# Minibinder substitutions against UPF0102 protein CL816_08640

The target is UPF0102 protein CL816_08640 from Legionellales.

Target sequence: MPSPRQDQGYYVEQQAKRFLKKKGFIYLSQHFQCRFGEIDLIMKDGDTLVFVEVRSRQLSSYSNALESISLNKQRKLIKAIHVYLHSHQLPHLTDCRIDIVGKDGSNKLYWIQNALEVQY

Starting binder sequence: MSGKLTKKEKDEIAAKIFEKGLKIDRLFDILIEQLEKEGNKKAAKIAKKAGKLQRKLIRKIIKIAEAMP

This is the structural model for those sequences.
């Protein structure tokens, strides 16, 4: 049975997408997947490519929240970004950054610009 | 199953090669930038050629991963 609860990550992703569009970002893609990792949301801020990690806190304890931002997850995100750049024939030095958008326990969106480094 | 790699182990090795390759790419970019700042055109030209080969290797590891079941 399709329900909002089964698509909760998708719902928060759509909220993040709308929020960033209101900030003037241009939507490019979502749910990019490759063997090495995945990217939730891909946007542009002017000429800068912005890779957005979308987070939800509804199911998290403090332990699960820490695991969701683990070093391994960051490494997978960086790898997926470089596959994306390659797949779109973009230089590996393309002007880009990683932002985090998520929902806290009070159901409010938070936005951390340039939250993670793209480079190793 | 001694001596054979599982699917998971092969995936982990491919990911490690790719990750290390990205680090080497970054080091080439740093080295090239420095050599250009110093005006060492001969070394910079060689480093750029090596960097292009390194980027070709990265593209090949992506293709290897795509060909793995």
């Amino acid at each position: 049975m399709p329900s909002p609860r089964q698509d909760q990550g998708y719902y928060v992703e759509q909220q993040a997408k709308r929020f960033l569009k209101k900030k003037g970002f241009i939507y490019l893609s979502q749910h990019f997947q490759c063997r090495f990792g995945e990217i939730d949301l891909i946007m542009k801020d002017g000429d800068t490519l912005v890779f957005v990690e979308v987070r939800s806190r509804q199911l998290s304890s403090y332990s699960n929240a820490l695991e969701s931002i683990s070093l391994n997850k960051q490494r997978k995100l960086i790898k997926a970004i470089h596959v994306y750049l390659h797949s779109h024939q973009l230089p590996h030095l393309t002007d880009c950054r990683i932002d985090i958008v998520g929902k806290d326990g009070s159901n409010k969106l938070y936005w951390i610009q340039n939250a993670l480094e793209v480079q190793y | 199953m001694s001596g054979k790699l599982t699917k998971k182990e092969k995936d982990e090795i491919a990911a490690k090669i790719f990750e290390k390759g990205l680090k080497i790419d970054r080091l080439f970019d740093i080295l090239i930038e420095q050599l250009e700042k110093e005006g060492n055109k001969k070394a910079a030209k060689i480093a750029k050629k090596a960097g292009k080969l390194q980027r070709k290797l990265i593209r090949k590891i992506i293709k290897i991963a795509e060909a793995m079941p």

All structures and outcomes here come from comparing computed models, and none is measured.

1. Should R59K be adopted, the target is predicted to be held about as tightly as by the starting design. On binder helix 2, lysine lies against target H86 just as arginine does, so either long, basic side chain seems to serve. The starting design remains the current lead.

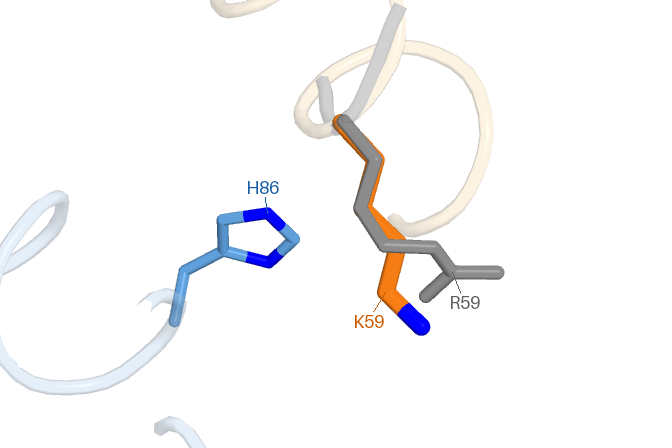
R59K beside target H86, with the old side chain in gray, the new one in orange and target residues in blue. Here and below, any dashes link polar atoms that lie close in one sampled model; the description keeps to bonds found in a majority of the models.

2. If the binder carries I62M, it is expected to bind far less strongly. I62, on helix 2, rests against target V83 and H86, whereas the methionine variant has no reliable placement on the target. The compact, branched shape of isoleucine may matter more than hydrophobicity alone. I62 stays.

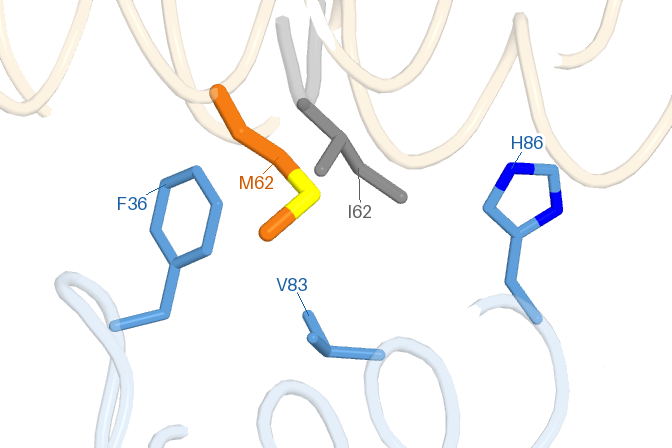
I62M with target F36, V83 and H86.

3. Versus the current lead, D29F binds better in the prediction. On helix 1, aspartate hydrogen-bonds to target H92 and touches L93. Phenylalanine gives up the bond but contacts both loop residues, probably offering them a broader nonpolar surface. Elsewhere, binder E19 gains a hydrogen bond to target Y120, and binder K7 moves away from the like charge of target R35. This variant becomes the current lead.

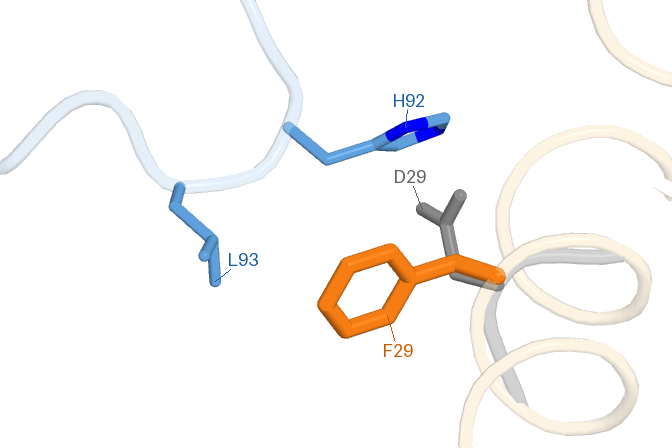
D29F with target H92 and L93, the old binder laid onto the new pose.

4. Set against the current lead, the F29V variant is predicted to bind much more weakly. Valine still touches target H92 but no longer reaches L93, and binder E19 loses its hydrogen bond to target Y120. A short, branched side chain seems unable to cover the loop as a ring does. F29 is kept.

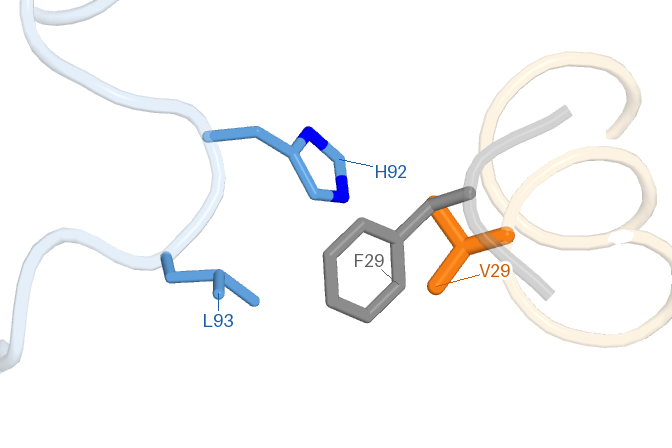
F29V with target H92 and L93.

5. In the P69L variant, modelled recognition of the target is poorer. The binder's terminal proline makes a backbone hydrogen bond with target R35, while leucine only leans against that residue. Binder M68 loses its backbone bond to R35 too, and binder K7 comes near the arginine's positive charge again. Proline may hold the tail in a shape suited to these bonds, and it is retained.

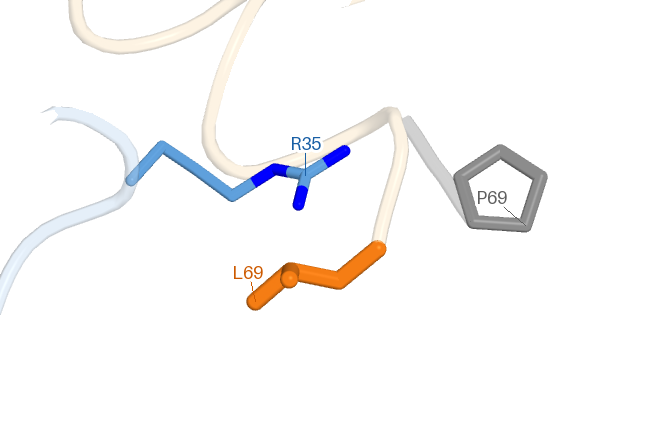
P69L beside target R35.

6. The predicted effect of I58V with A65R is strongly detrimental. On helix 2, I58 touches target H86, while A65 sits against target R35 and F36 and bonds to R35 through the backbone. The variant finds no dependable binding position. Arginine could bring crowding and repulsion next to R35, and valine could fall short of H86, but the two effects cannot be separated. Neither substitution is kept.

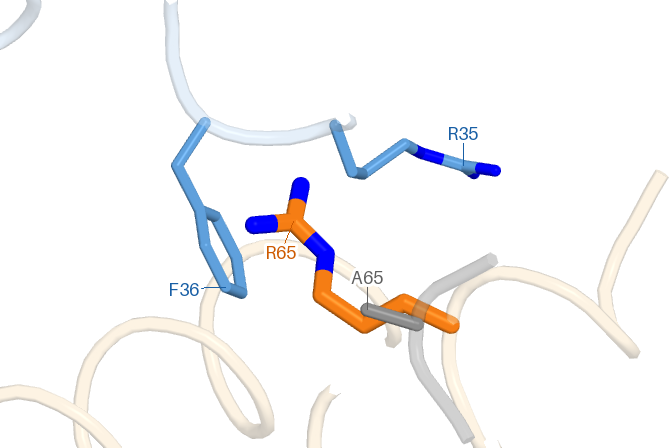
A65R with target R35 and F36, the variant laid onto the earlier design's pose.

7. Should I62L be adopted, the target is expected to be held far more weakly. In the current lead, I62 contacts target V83; with leucine, the placement of the binder becomes uncertain. The two side chains are equal in size and differ in where they branch, which again suggests a need for a particular shape. I62 stays.

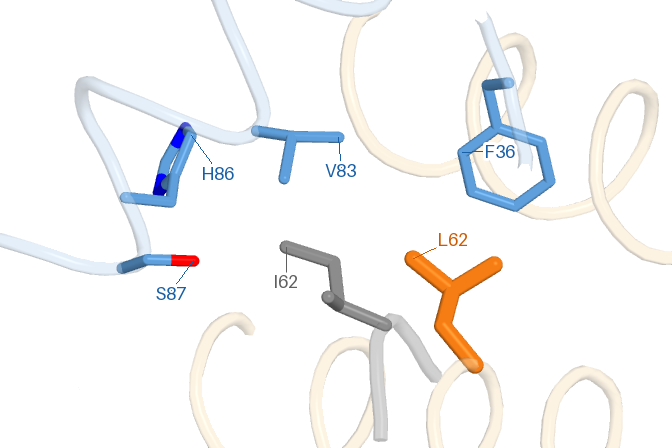
I62L with target F36, V83, H86 and S87, the variant laid onto the earlier design's pose.

8. If the binder is given F18D, it is predicted to bind much less strongly. F18, on helix 1, nestles among target F36, K79, H82 and V83, and no convincing complex emerges with aspartate. A short, charged side chain probably leaves this largely nonpolar patch unfilled and is costly to bury, even near K79. F18 is retained.

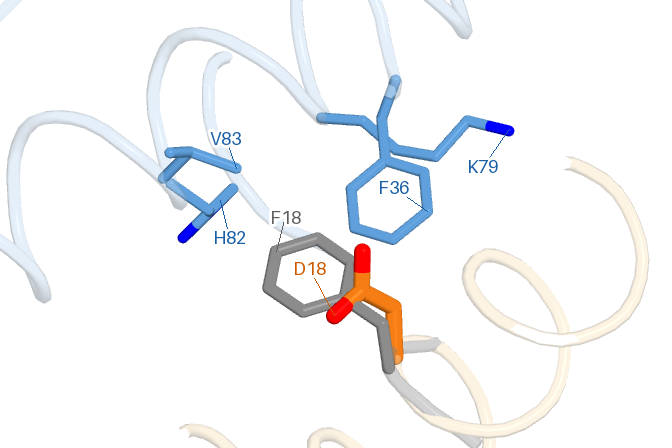
F18D with target F36, K79, H82 and V83, the variant laid onto the earlier design's pose.

9. Versus the current lead, A15E is computed to bind better. Alanine on helix 1 touches only target F36. Glutamate keeps that contact and reaches on to form a salt bridge with target K79, the likely source of the gain. Binder R26 also gains a hydrogen bond to target Q119, while binder E19 loses its bond to target Y120. The current lead now carries A15E and D29F.

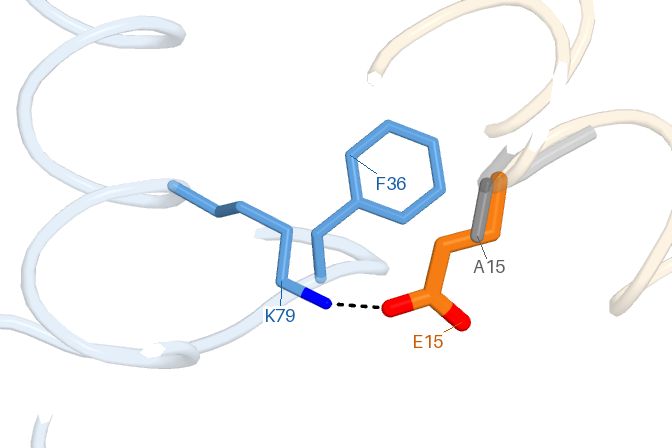
A15E with target F36 and K79.

10. Between the D25Q variant and the current lead, the variant is predicted to bind far more weakly. On helix 1, aspartate hydrogen-bonds to target H92, and glutamine bonds to both H92 and H86, so the local contacts do not explain the drop. Losing the negative charge beside these histidines may matter. Binder R26 and R59 also lose contacts with target Q119 and Q89, respectively. The substitution is dropped.

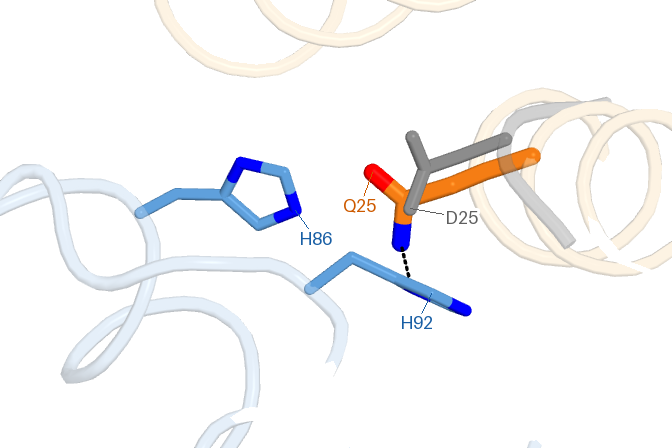
D25Q with target H86 and H92.

11. In the F29Y variant, predicted recognition of the target is essentially intact. Tyrosine covers target H92 and L93 as phenylalanine does, supporting the idea that an aromatic ring suits this loop. The hydrogen bond from binder R26 to target Q119 disappears at no evident cost. The current lead keeps F29.

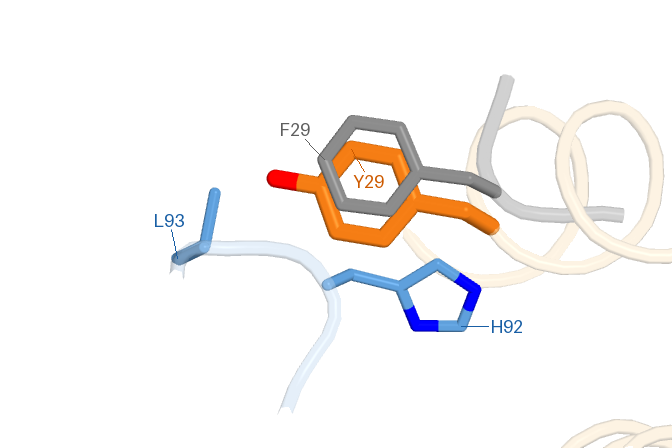
F29Y with target H92 and L93.

12. The modelled effect of D25E with R26N on binding is favorable. The longer E25 lies against target H92 and hydrogen-bonds to both it and H86. Position 26, also on helix 1, trades arginine's bond to target Q119 for asparagine's bond to H92. Glutamate makes the same contacts that glutamine did but keeps the charge, hinting that an acid is preferred here. Neither substitution is tested alone, so the credit belongs to the pair, and both join the current lead.

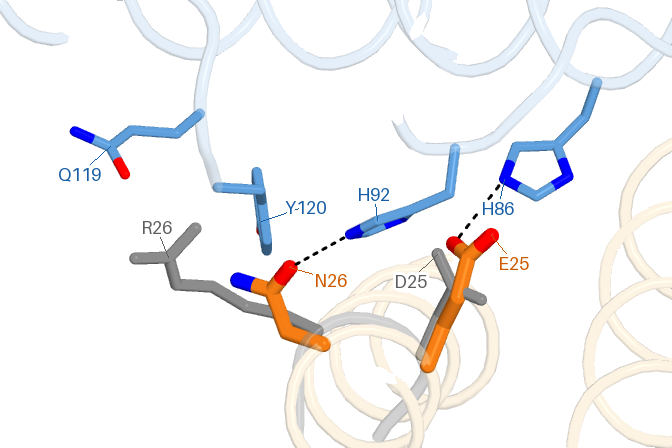
D25E and R26N with target H86, H92, Q119 and Y120.

13. Should Q54L be adopted, the target is predicted to be held about equally tightly. Neither glutamine nor leucine at this helix 2 position makes lasting contact with the target, which probably explains the tolerance. Binder E66 gains a hydrogen bond to the backbone of target R35, and binder E25 loses its bond to target H92. Q54 stays.

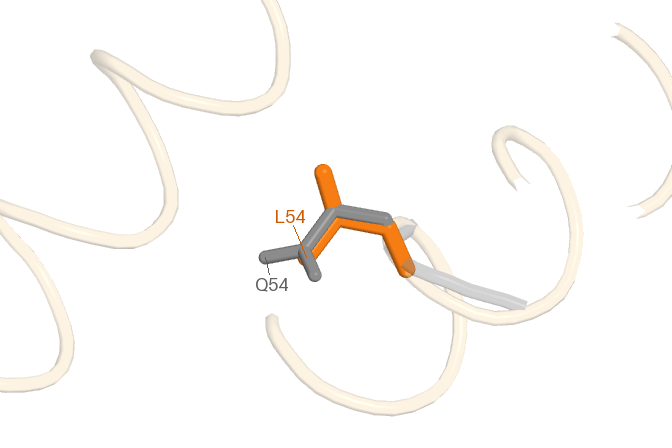
Q54L, with no target residue close enough to be drawn.

14. If the binder takes D11Q and I62L together, it is expected to bind far less strongly. On helix 1, the salt bridge from D11 to target R35 gives way to a glutamine that only grazes R35 and F36. L62 touches target F36 as well as V83, while binder A65 loses its close fit against R35. Leucine is the likelier cause, given its effect in variant 7. The pair is not carried forward.

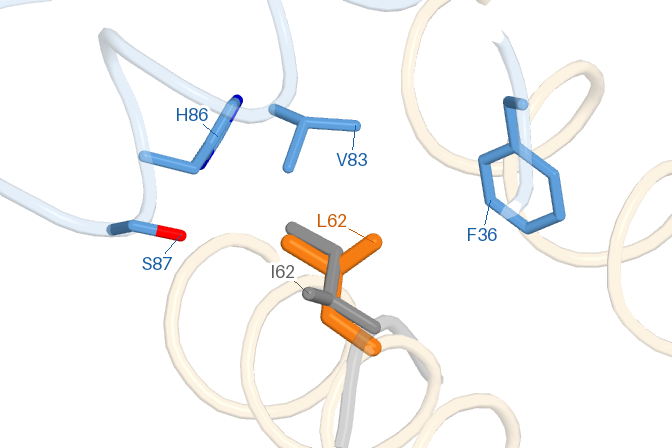
I62L with target F36, V83, H86 and S87.

15. Versus the current lead, D11Q alone binds about equally well in the prediction. Glutamine replaces the salt bridge to target R35 with a hydrogen bond to its backbone, and binder K7 no longer sits near that positive charge. The salt bridge thus appears replaceable, which points further to I62L as the liability in variant 14. The current lead keeps D11.

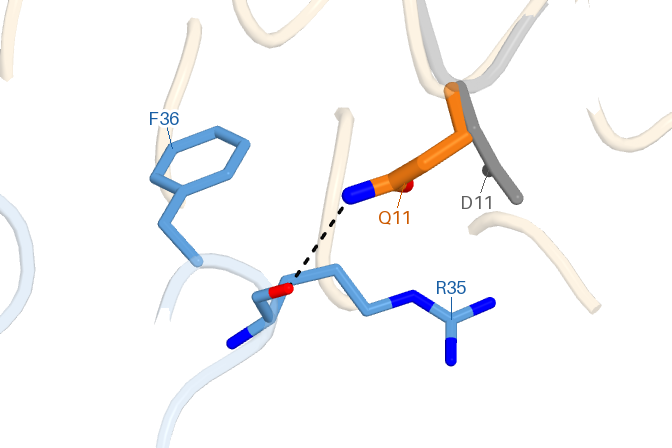
D11Q with target R35 and F36.

16. Compared with the current lead, the A65N variant is predicted to bind more weakly. Asparagine keeps alanine's contacts with target R35 and F36, including the backbone hydrogen bond. Elsewhere, some contacts are gained, but binder F18 slips off target H82 and binder E25 loses its bond to target H92. The larger side chain may nudge the binder out of position. A65 is retained.

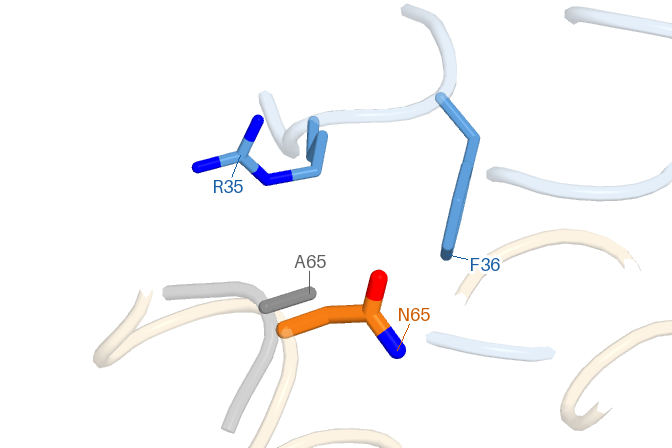
A65N with target R35 and F36.

The best design overall is variant 12, which carries A15E, D25E, R26N and D29F. It is predicted to bind far better than the starting design, with a confidently modelled interface.

Final binder sequence: MSGKLTKKEKDEIAEKIFEKGLKIENLFFILIEQLEKEGNKKAAKIAKKAGKLQRKLIRKIIKIAEAMP

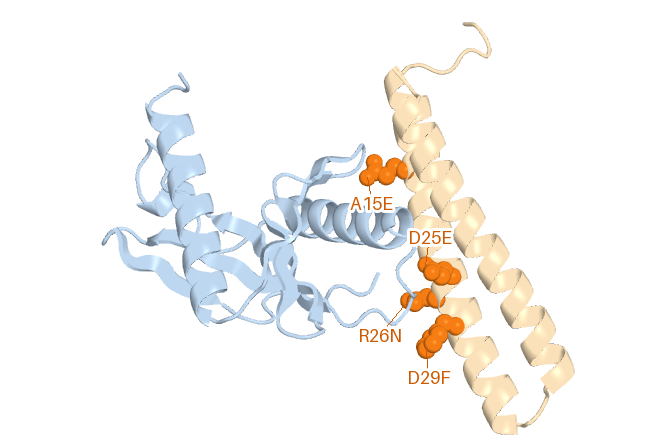
The whole final complex, with the target in pale blue, the binder in pale orange and side chains that differ from the start as orange spheres.

The predictions favor a nonpolar center with well-placed polar groups around it. Binder F18 supplies a ring for target F36, K79, H82 and V83, and binder I62 fits against target V83. Acids at binder positions 15 and 19 pair with target K79, while binder L22 and K23, untested here, rest against target Y120. At target H92 and L93, the models prefer phenylalanine or tyrosine at binder position 29, with the E25 and N26 pair providing hydrogen bonds to target H92 and, through E25, H86.

Near target R35, the predictions favor a small alanine at binder position 65 and a proline at 69 that preserves the tail's backbone bonds. Binder positions 11, 54 and 59 tolerate the alternatives tried. The choices to avoid, by these predictions, are aspartate at 18, glutamine at 25, valine at 29, leucine or methionine at 62, leucine at 69 and, probably, added bulk at 65.